Sequence variants of a three-helix minibinder against integration host factor subunit beta

The surface covered by the binder was a helical face of integration host factor subunit beta, a bacterial DNA-bending protein. Acidic side chains dominated one end of this face, small hydrophobic residues and a glutamine lay in the middle, and basic residues clustered at the other end. The binder was an 83-residue minibinder that met this face with its first and third helices. Every structure and every outcome described here was computed, not measured, so whether any of these designs really binds is unknown.

Target sequence: MDTVTKKELIDRIAEQTGEKRVAVKVVVQAFLDEIVEELEQGNRLEFRDFGVFETKKRAQRVAQNPKTLEKVQVPSKRTVKFKPGRMMKNKVSGD
Starting design: SRLERRARRLLRLVNFLLEDQGEQGNPDVVAMLEAIRAAAEVVFAAAAAGDSSRPYEDRLEPLQKEFARVVPIANEIDERRRQ

Predicted starting complex, target first:
Amino acid sequence: MDTVTKKELIDRIAEQTGEKRVAVKVVVQAFLDEIVEELEQGNRLEFRDFGVFETKKRAQRVAQNPKTLEKVQVPSKRTVKFKPGRMMKNKVSGD
Amino acid sequence: SRLERRARRLLRLVNFLLEDQGEQGNPDVVAMLEAIRAAAEVVFAAAAAGDSSRPYEDRLEPLQKEFARVVPIANEIDERRRQ
């Protein structure tokens, strides 16, 4: 298992498309920034044939400290969820 | 506000390209980006304070155009370093 970085993908994309590397860097970063911007505002991103990004709010709850048994307030927070689309699921599973 | 979001988006890309330049960045590219950042920060601060007046809106478009002009310059320098 390897960790693939944004830089490695950018270099590969620039090579495969023939586009200039710094221009690819800026476009890719702008795309990622726009995803974060929309999610930050609570919007849902639907990328056809890829998947859906959306936010979910985790409800405020009371939890127990497993060491002291004290009850602790866990505040509500927003989390990001990604739901892979059918094409991605099939490709990952080998179908 | 809309002006605030537009300024923030430009600042994020300017900061990204500055970080991409790093310690070995070309001084001319860095100076251009720093000038754009300084001007865009003034617009962002005004918009964040609720000031969406026309002079601040009119200042942002030229900064976006200047940023767009920096990218091919940075590309040329990157290509020379790779040769």

In the starting design, binder helix 1 ran along the target's acidic and central residues. Binder R8, R9 and R12 formed salt bridges with target E34, E37 and E40, L13 and F16 covered target K25, Q29 and A30, and D20 paired with target K25. Binder helix 3 sat over the basic end. There F67 and V71 lay against target V22, A23 and V26, the N75 side chain hydrogen-bonded to the backbone of V22 and A23, and D78 and E79 formed salt bridges with target R21 and K20. Binder R82 sat near target R21, which has the same charge. This design was the first baseline.

The first variant combined R9K, R12N, A74M and N75F, two substitutions on each contacting helix. It was computed to be unfavorable, and the baseline stayed as it was. In the baseline, R9 and R12 paired with target E34, E37 and E40, while N75 hydrogen-bonded to the target backbone. The variant gave no reliable predicted complex, so its new contacts could not be read. Loss of charge at position 12 and of polarity at position 75 may have contributed, but the four effects could not be separated.

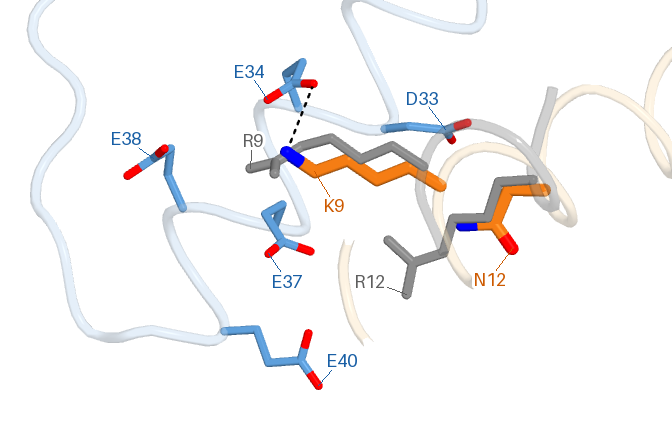
Close-up of R9K and R12N, with the old side chains in gray, the new ones in orange and target residues D33, E34, E37, E38 and E40 in blue. Here and below, any dashes link polar atoms that lie close in one sampled model; a bond that most other predictions lack is treated as absent in the text.

The next variant carried Q24E alone, near the end of binder helix 1. It was computed to be neither favorable nor unfavorable, and the baseline was kept. Neither Q24 nor E24 held a lasting contact with the target, which is consistent with the lack of change: the new negative charge had no steady partner.

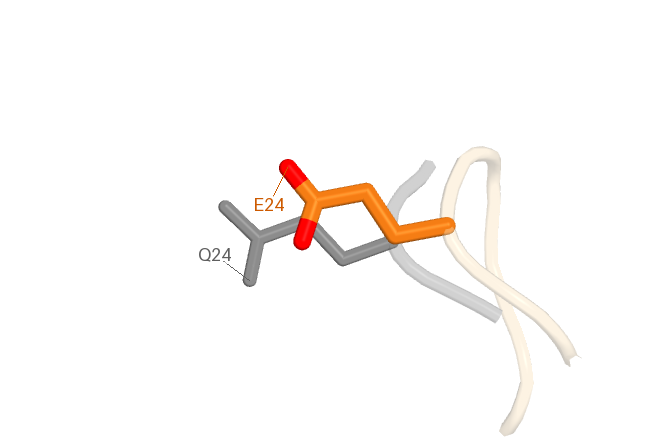
Close-up of Q24E, where no target residue was close enough to be drawn.

G22R was then tried alone, also in binder helix 1. It was computed to be favorable by a large margin, and R22 was carried forward into a new baseline. Neither G22 nor R22 touched the target steadily. Elsewhere, binder L17 gained contact with target V26 while D78 lost its contact with V22, a modest exchange that does not explain so large a change. One possible reason lies within the binder: glycine is a poor helix former and arginine a good one, so R22 may have steadied helix 1.

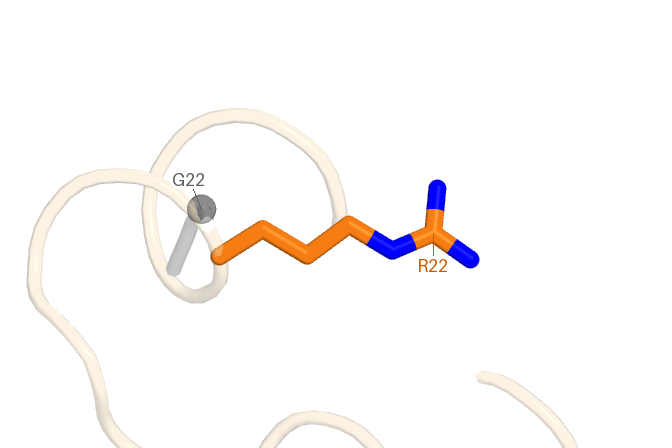
Close-up of G22R, where no target residue was close enough to be drawn.

A variant of this baseline joined F16D, L17I, N75H and E79S. It was computed to be strongly unfavorable, and the baseline did not change. Before substitution, F16 covered target K25 and Q29, L17 touched V26, N75 hydrogen-bonded to the backbone of R21 and V22, and E79 paired with K20. No trustworthy complex was predicted afterward. The set removed a large hydrophobic side chain and a negative charge that had faced a lysine, either of which could plausibly have hurt, but no single substitution can be blamed.

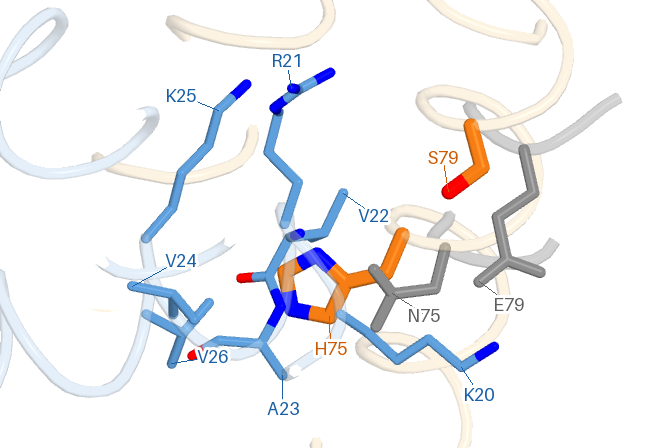
Close-up of N75H and E79S, with the variant laid onto the earlier design's pose and target residues K20 to V26 drawn.

R8Y was tested alone at the acidic end. It was computed to be essentially neutral, so R8 was retained. The salt bridge between binder R8 and target E37 disappeared, and Y8 found no lasting contact of its own. Binder R12 meanwhile exchanged its partners E37 and E40 for target D33. Because R12 still had an acidic partner, the loss at position 8 may have been partly offset.

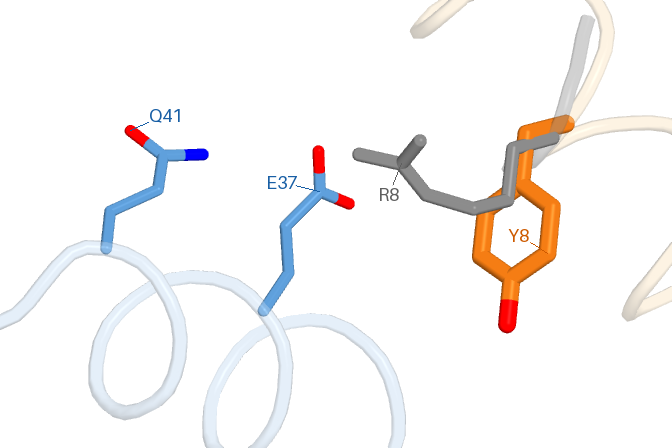
Close-up of R8Y, with target residues E37 and Q41 drawn.

L13V shortened one side chain in the middle of binder helix 1. It was computed to be unfavorable, and L13 was kept. The leucine had covered target Q29 and A30, whereas V13 made only slight contact with V26, and binder R9 no longer lay against E37. The likeliest reading is that valine was too small to fill the space leucine had occupied.

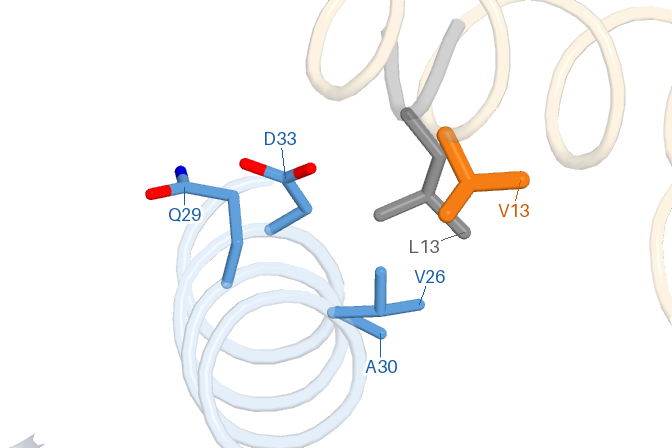
Close-up of L13V, with target residues V26, Q29, A30 and D33 drawn.

The following variant brought together R9Y, R12N, L13M and R82E. It was computed to be strongly unfavorable, and none of the four was adopted. Y9 still lay against target E34 but lost the salt bridges of R9 to E34 and E37, and N12 lost those of R12 to E37 and E40. There were gains too: M13 kept Q29 and A30 and added V26, E82 paired with target R21, and binder R8 reached E40. Losing two positive charges opposite an acidic patch may have outweighed these gains, although the set does not show which substitution mattered.

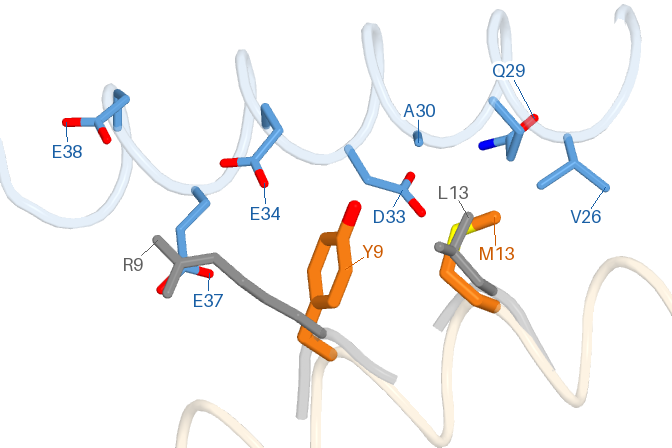
Close-up of L13M and R9Y, with target residues V26, Q29, A30, D33, E34, E37 and E38 drawn.

Q24E was then tried again, this time in the baseline containing R22. It was computed to be favorable, and E24 joined R22 in the new baseline. Here Q24 had only grazed target K25, while E24 formed salt bridges with both R21 and K25. A negative charge beside two basic residues is a reasonable explanation, and the earlier test, in which E24 had no steady partner, fits it.

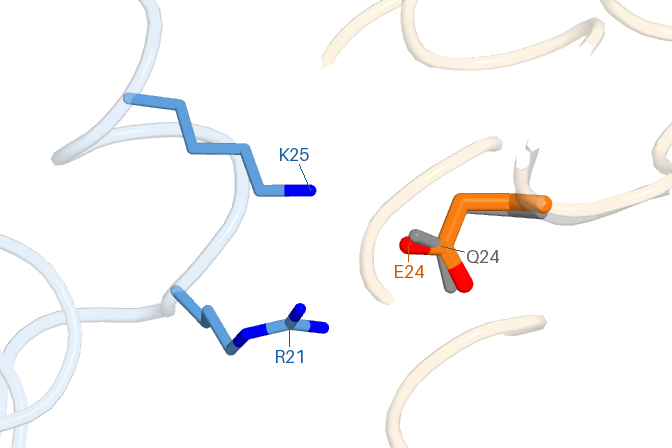
Close-up of Q24E in the later baseline, with target residues R21 and K25 drawn.

Another combined variant held R8H, R9H, L13I and D20F. It was computed to be strongly unfavorable, and the baseline stood. The original residues had paired R8 with target E37, R9 with E34 and D20 with K25, while L13 covered Q29 and A30. The variant yielded no dependable complex. Histidine is mostly uncharged at neutral pH and phenylalanine cannot pair with lysine, so weakened charge pairing is a plausible cause, shared among the substitutions in unknown proportion.

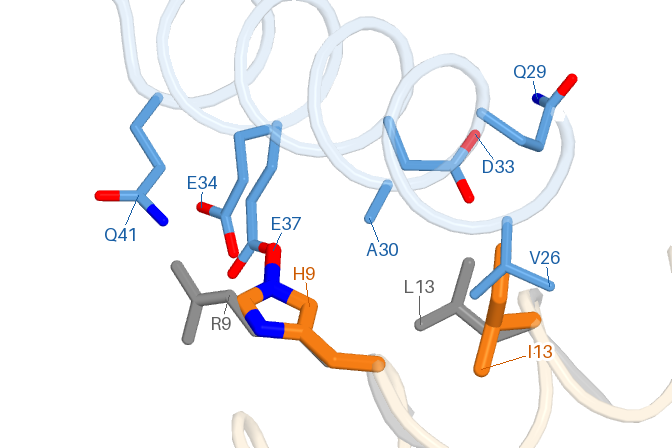
Close-up of L13I and R9H, with target residues V26, Q29, A30, D33, E34, E37 and Q41 drawn.

R12N, A35R, V71I and N75D were introduced together. The set was computed to be favorable, and all four were carried forward. N12 gave up the salt bridges of R12 to target E37 and E40 and touched D33 only lightly, while R35, on binder helix 2, had no steady target contact. On helix 3, I71 added V26 to the V22 and A23 already covered, and D75 kept the backbone hydrogen bonds to R21 and V22 and added one to A23. The helix 3 changes offer the clearer explanation, since a negative charge suits the neighborhood of K20 and R21, but the individual contributions were not resolved.

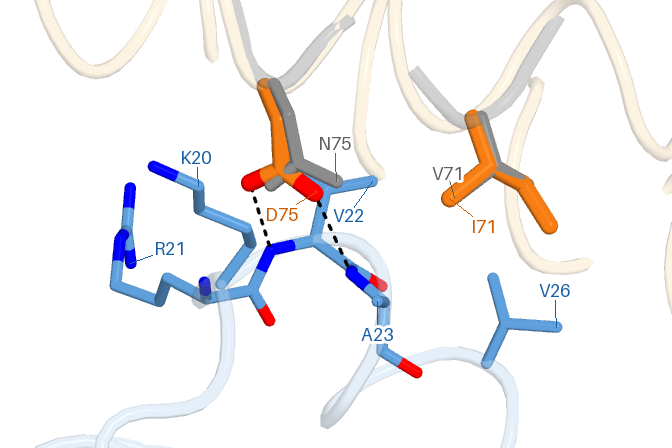
Close-up of N75D and V71I, with target residues K20, R21, V22, A23 and V26 drawn.

Q21R placed a positive charge on binder helix 1. It was computed to be unfavorable, and Q21 was retained. Q21 had made slight contact with target V22; R21 of the binder instead sat near target K25. E24 lost its salt bridges to target R21 and K25, and L17 lost its contact with V26. Repulsion between like charges probably contributed.

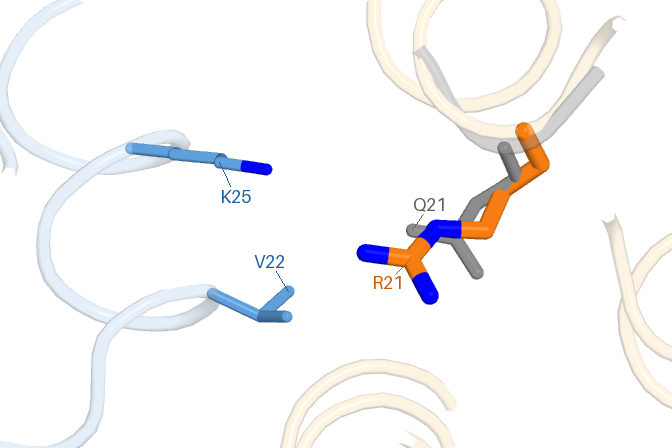
Close-up of Q21R, with target residues V22 and K25 drawn.

The next variant contained R5K, R8T, N12Q and D75Q. It was computed to be strongly unfavorable, and the baseline was unchanged. T8 lost the salt bridge to target E37, and K5 kept only a light touch on Q41. Q12 did lie more firmly against D33. Q75 still hydrogen-bonded to the backbone of R21 and V22 but not A23, and E79 no longer lay against K20. Removing charge at positions 8 and 75 may have mattered, though the combination leaves their shares unknown.

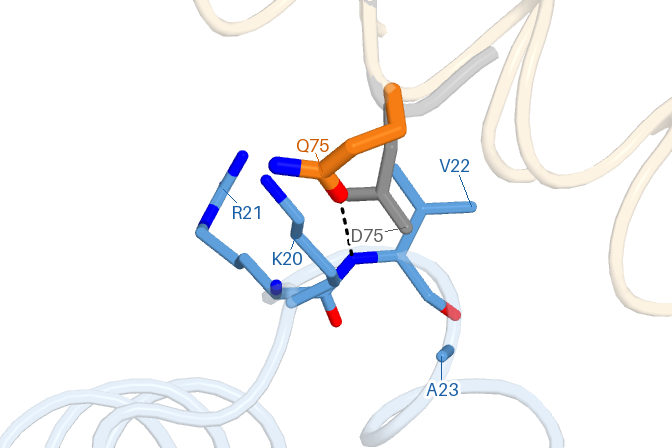
Close-up of D75Q, with target residues K20, R21, V22 and A23 drawn.

E24A tested the glutamate on its own. It was computed to make no real difference, and E24 stayed. The salt bridges to target R21 and K25 vanished, and A24 made no steady contact. Binder D78 and D20 still paired with those same two residues, which may be why the loss was tolerated.

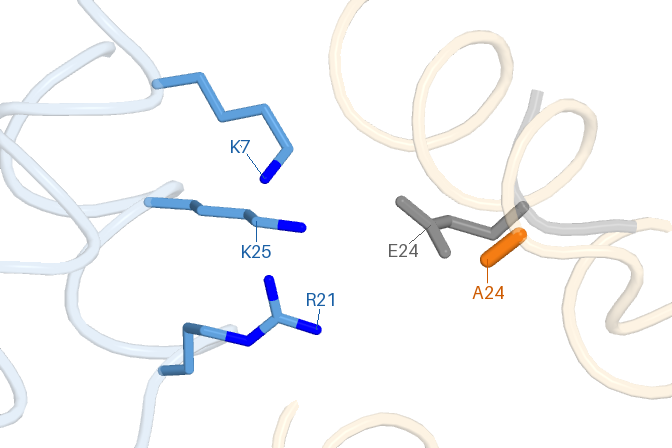
Close-up of E24A, with target residues K7, R21 and K25 drawn.

D75M isolated position 75. It was computed to be strongly unfavorable, and D75 was kept. M75 still lay against target K20 and V22, but every side-chain hydrogen bond to the backbone of R21, V22 and A23 was gone. I71 also lost V22 and A23, while D78 gained V22. Methionine is uncharged and a poor hydrogen-bonding partner, so it probably could not replace aspartate here.

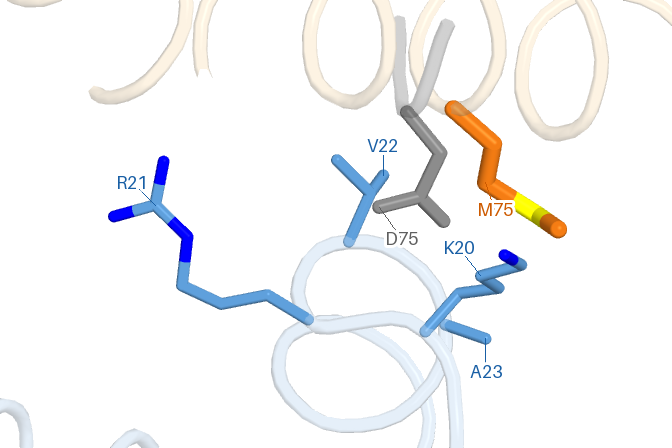
Close-up of D75M, with target residues K20, R21, V22 and A23 drawn.

F67W enlarged an aromatic side chain on binder helix 3. It was computed to be neutral, and F67 remained. Both residues lay against target V26, so one large aromatic group apparently served as well as the other.

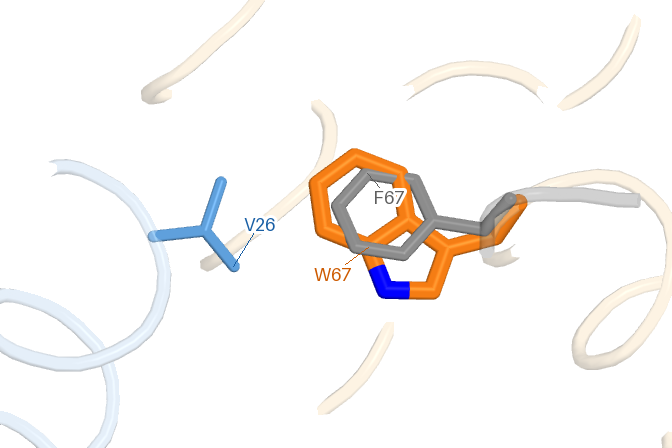
Close-up of F67W, with target residue V26 drawn.

F16M replaced an aromatic side chain on binder helix 1 with a flexible one. It was computed to be neither better nor worse, and F16 was kept. M16 held Q29 and exchanged K25 for V26, L17 moved from V26 to V22, and E24 lost its salt bridge to K25. Methionine is also large and hydrophobic, which may explain why the change was tolerated.

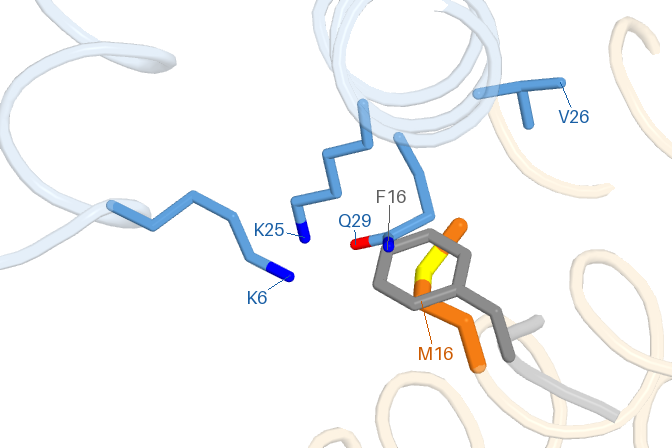
Close-up of F16M, with target residues K6, K25, V26 and Q29 drawn.

The best design overall was therefore the baseline carrying R12N, G22R, Q24E, A35R, V71I and N75D, computed to be far more favorable than the starting design.

Final design: SRLERRARRLLNLVNFLLEDQREEGNPDVVAMLERIRAAAEVVFAAAAAGDSSRPYEDRLEPLQKEFARVIPIADEIDERRRQ

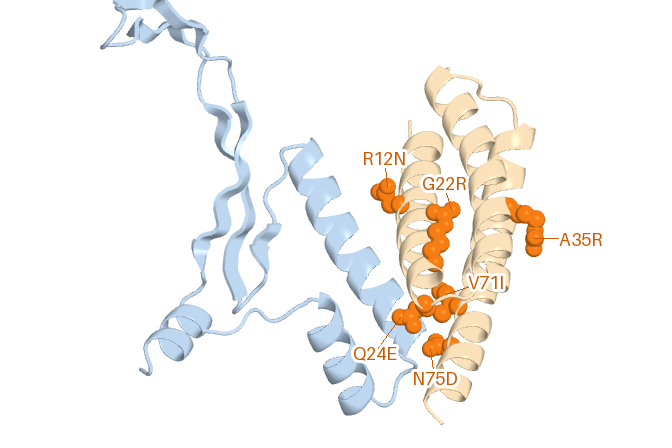
The whole final complex, with the target in pale blue, the binder in pale orange and the side chains that differ from the start shown as orange spheres.

Taken together, the predictions favored a binder that matched the target's change in charge along this face. Over target K20, R21, V22 and A23, position 75 carried the clearest requirement: a polar side chain able to hydrogen-bond to the backbone, with aspartate the best supported choice and methionine strongly disfavored. Nearby, D78 and E79 supplied negative charge, although D78 was never varied and E79 only within a set. E24 added salt bridges and helped when introduced beside R22, yet alanine later did as well, so its value remained uncertain. Positive charge at position 21, close to target K25, was best avoided.

In the hydrophobic middle, leucine was favored over valine at position 13. Position 16 accepted phenylalanine or methionine, and position 67 accepted phenylalanine or tryptophan, so size and hydrophobicity appeared to matter more than exact shape. Isoleucine at position 71 was supported only as part of a favorable set.

Against target E34 and E37, arginine at position 9 was the cautious choice, since every set that replaced it was unfavorable, though none isolated it. Position 8 tolerated tyrosine, and position 12 accepted asparagine in one favorable set, so not every arginine there seemed necessary. Finally, the large predicted gain from G22R came without a steady target contact, a reminder that residues outside the interface may also deserve attention.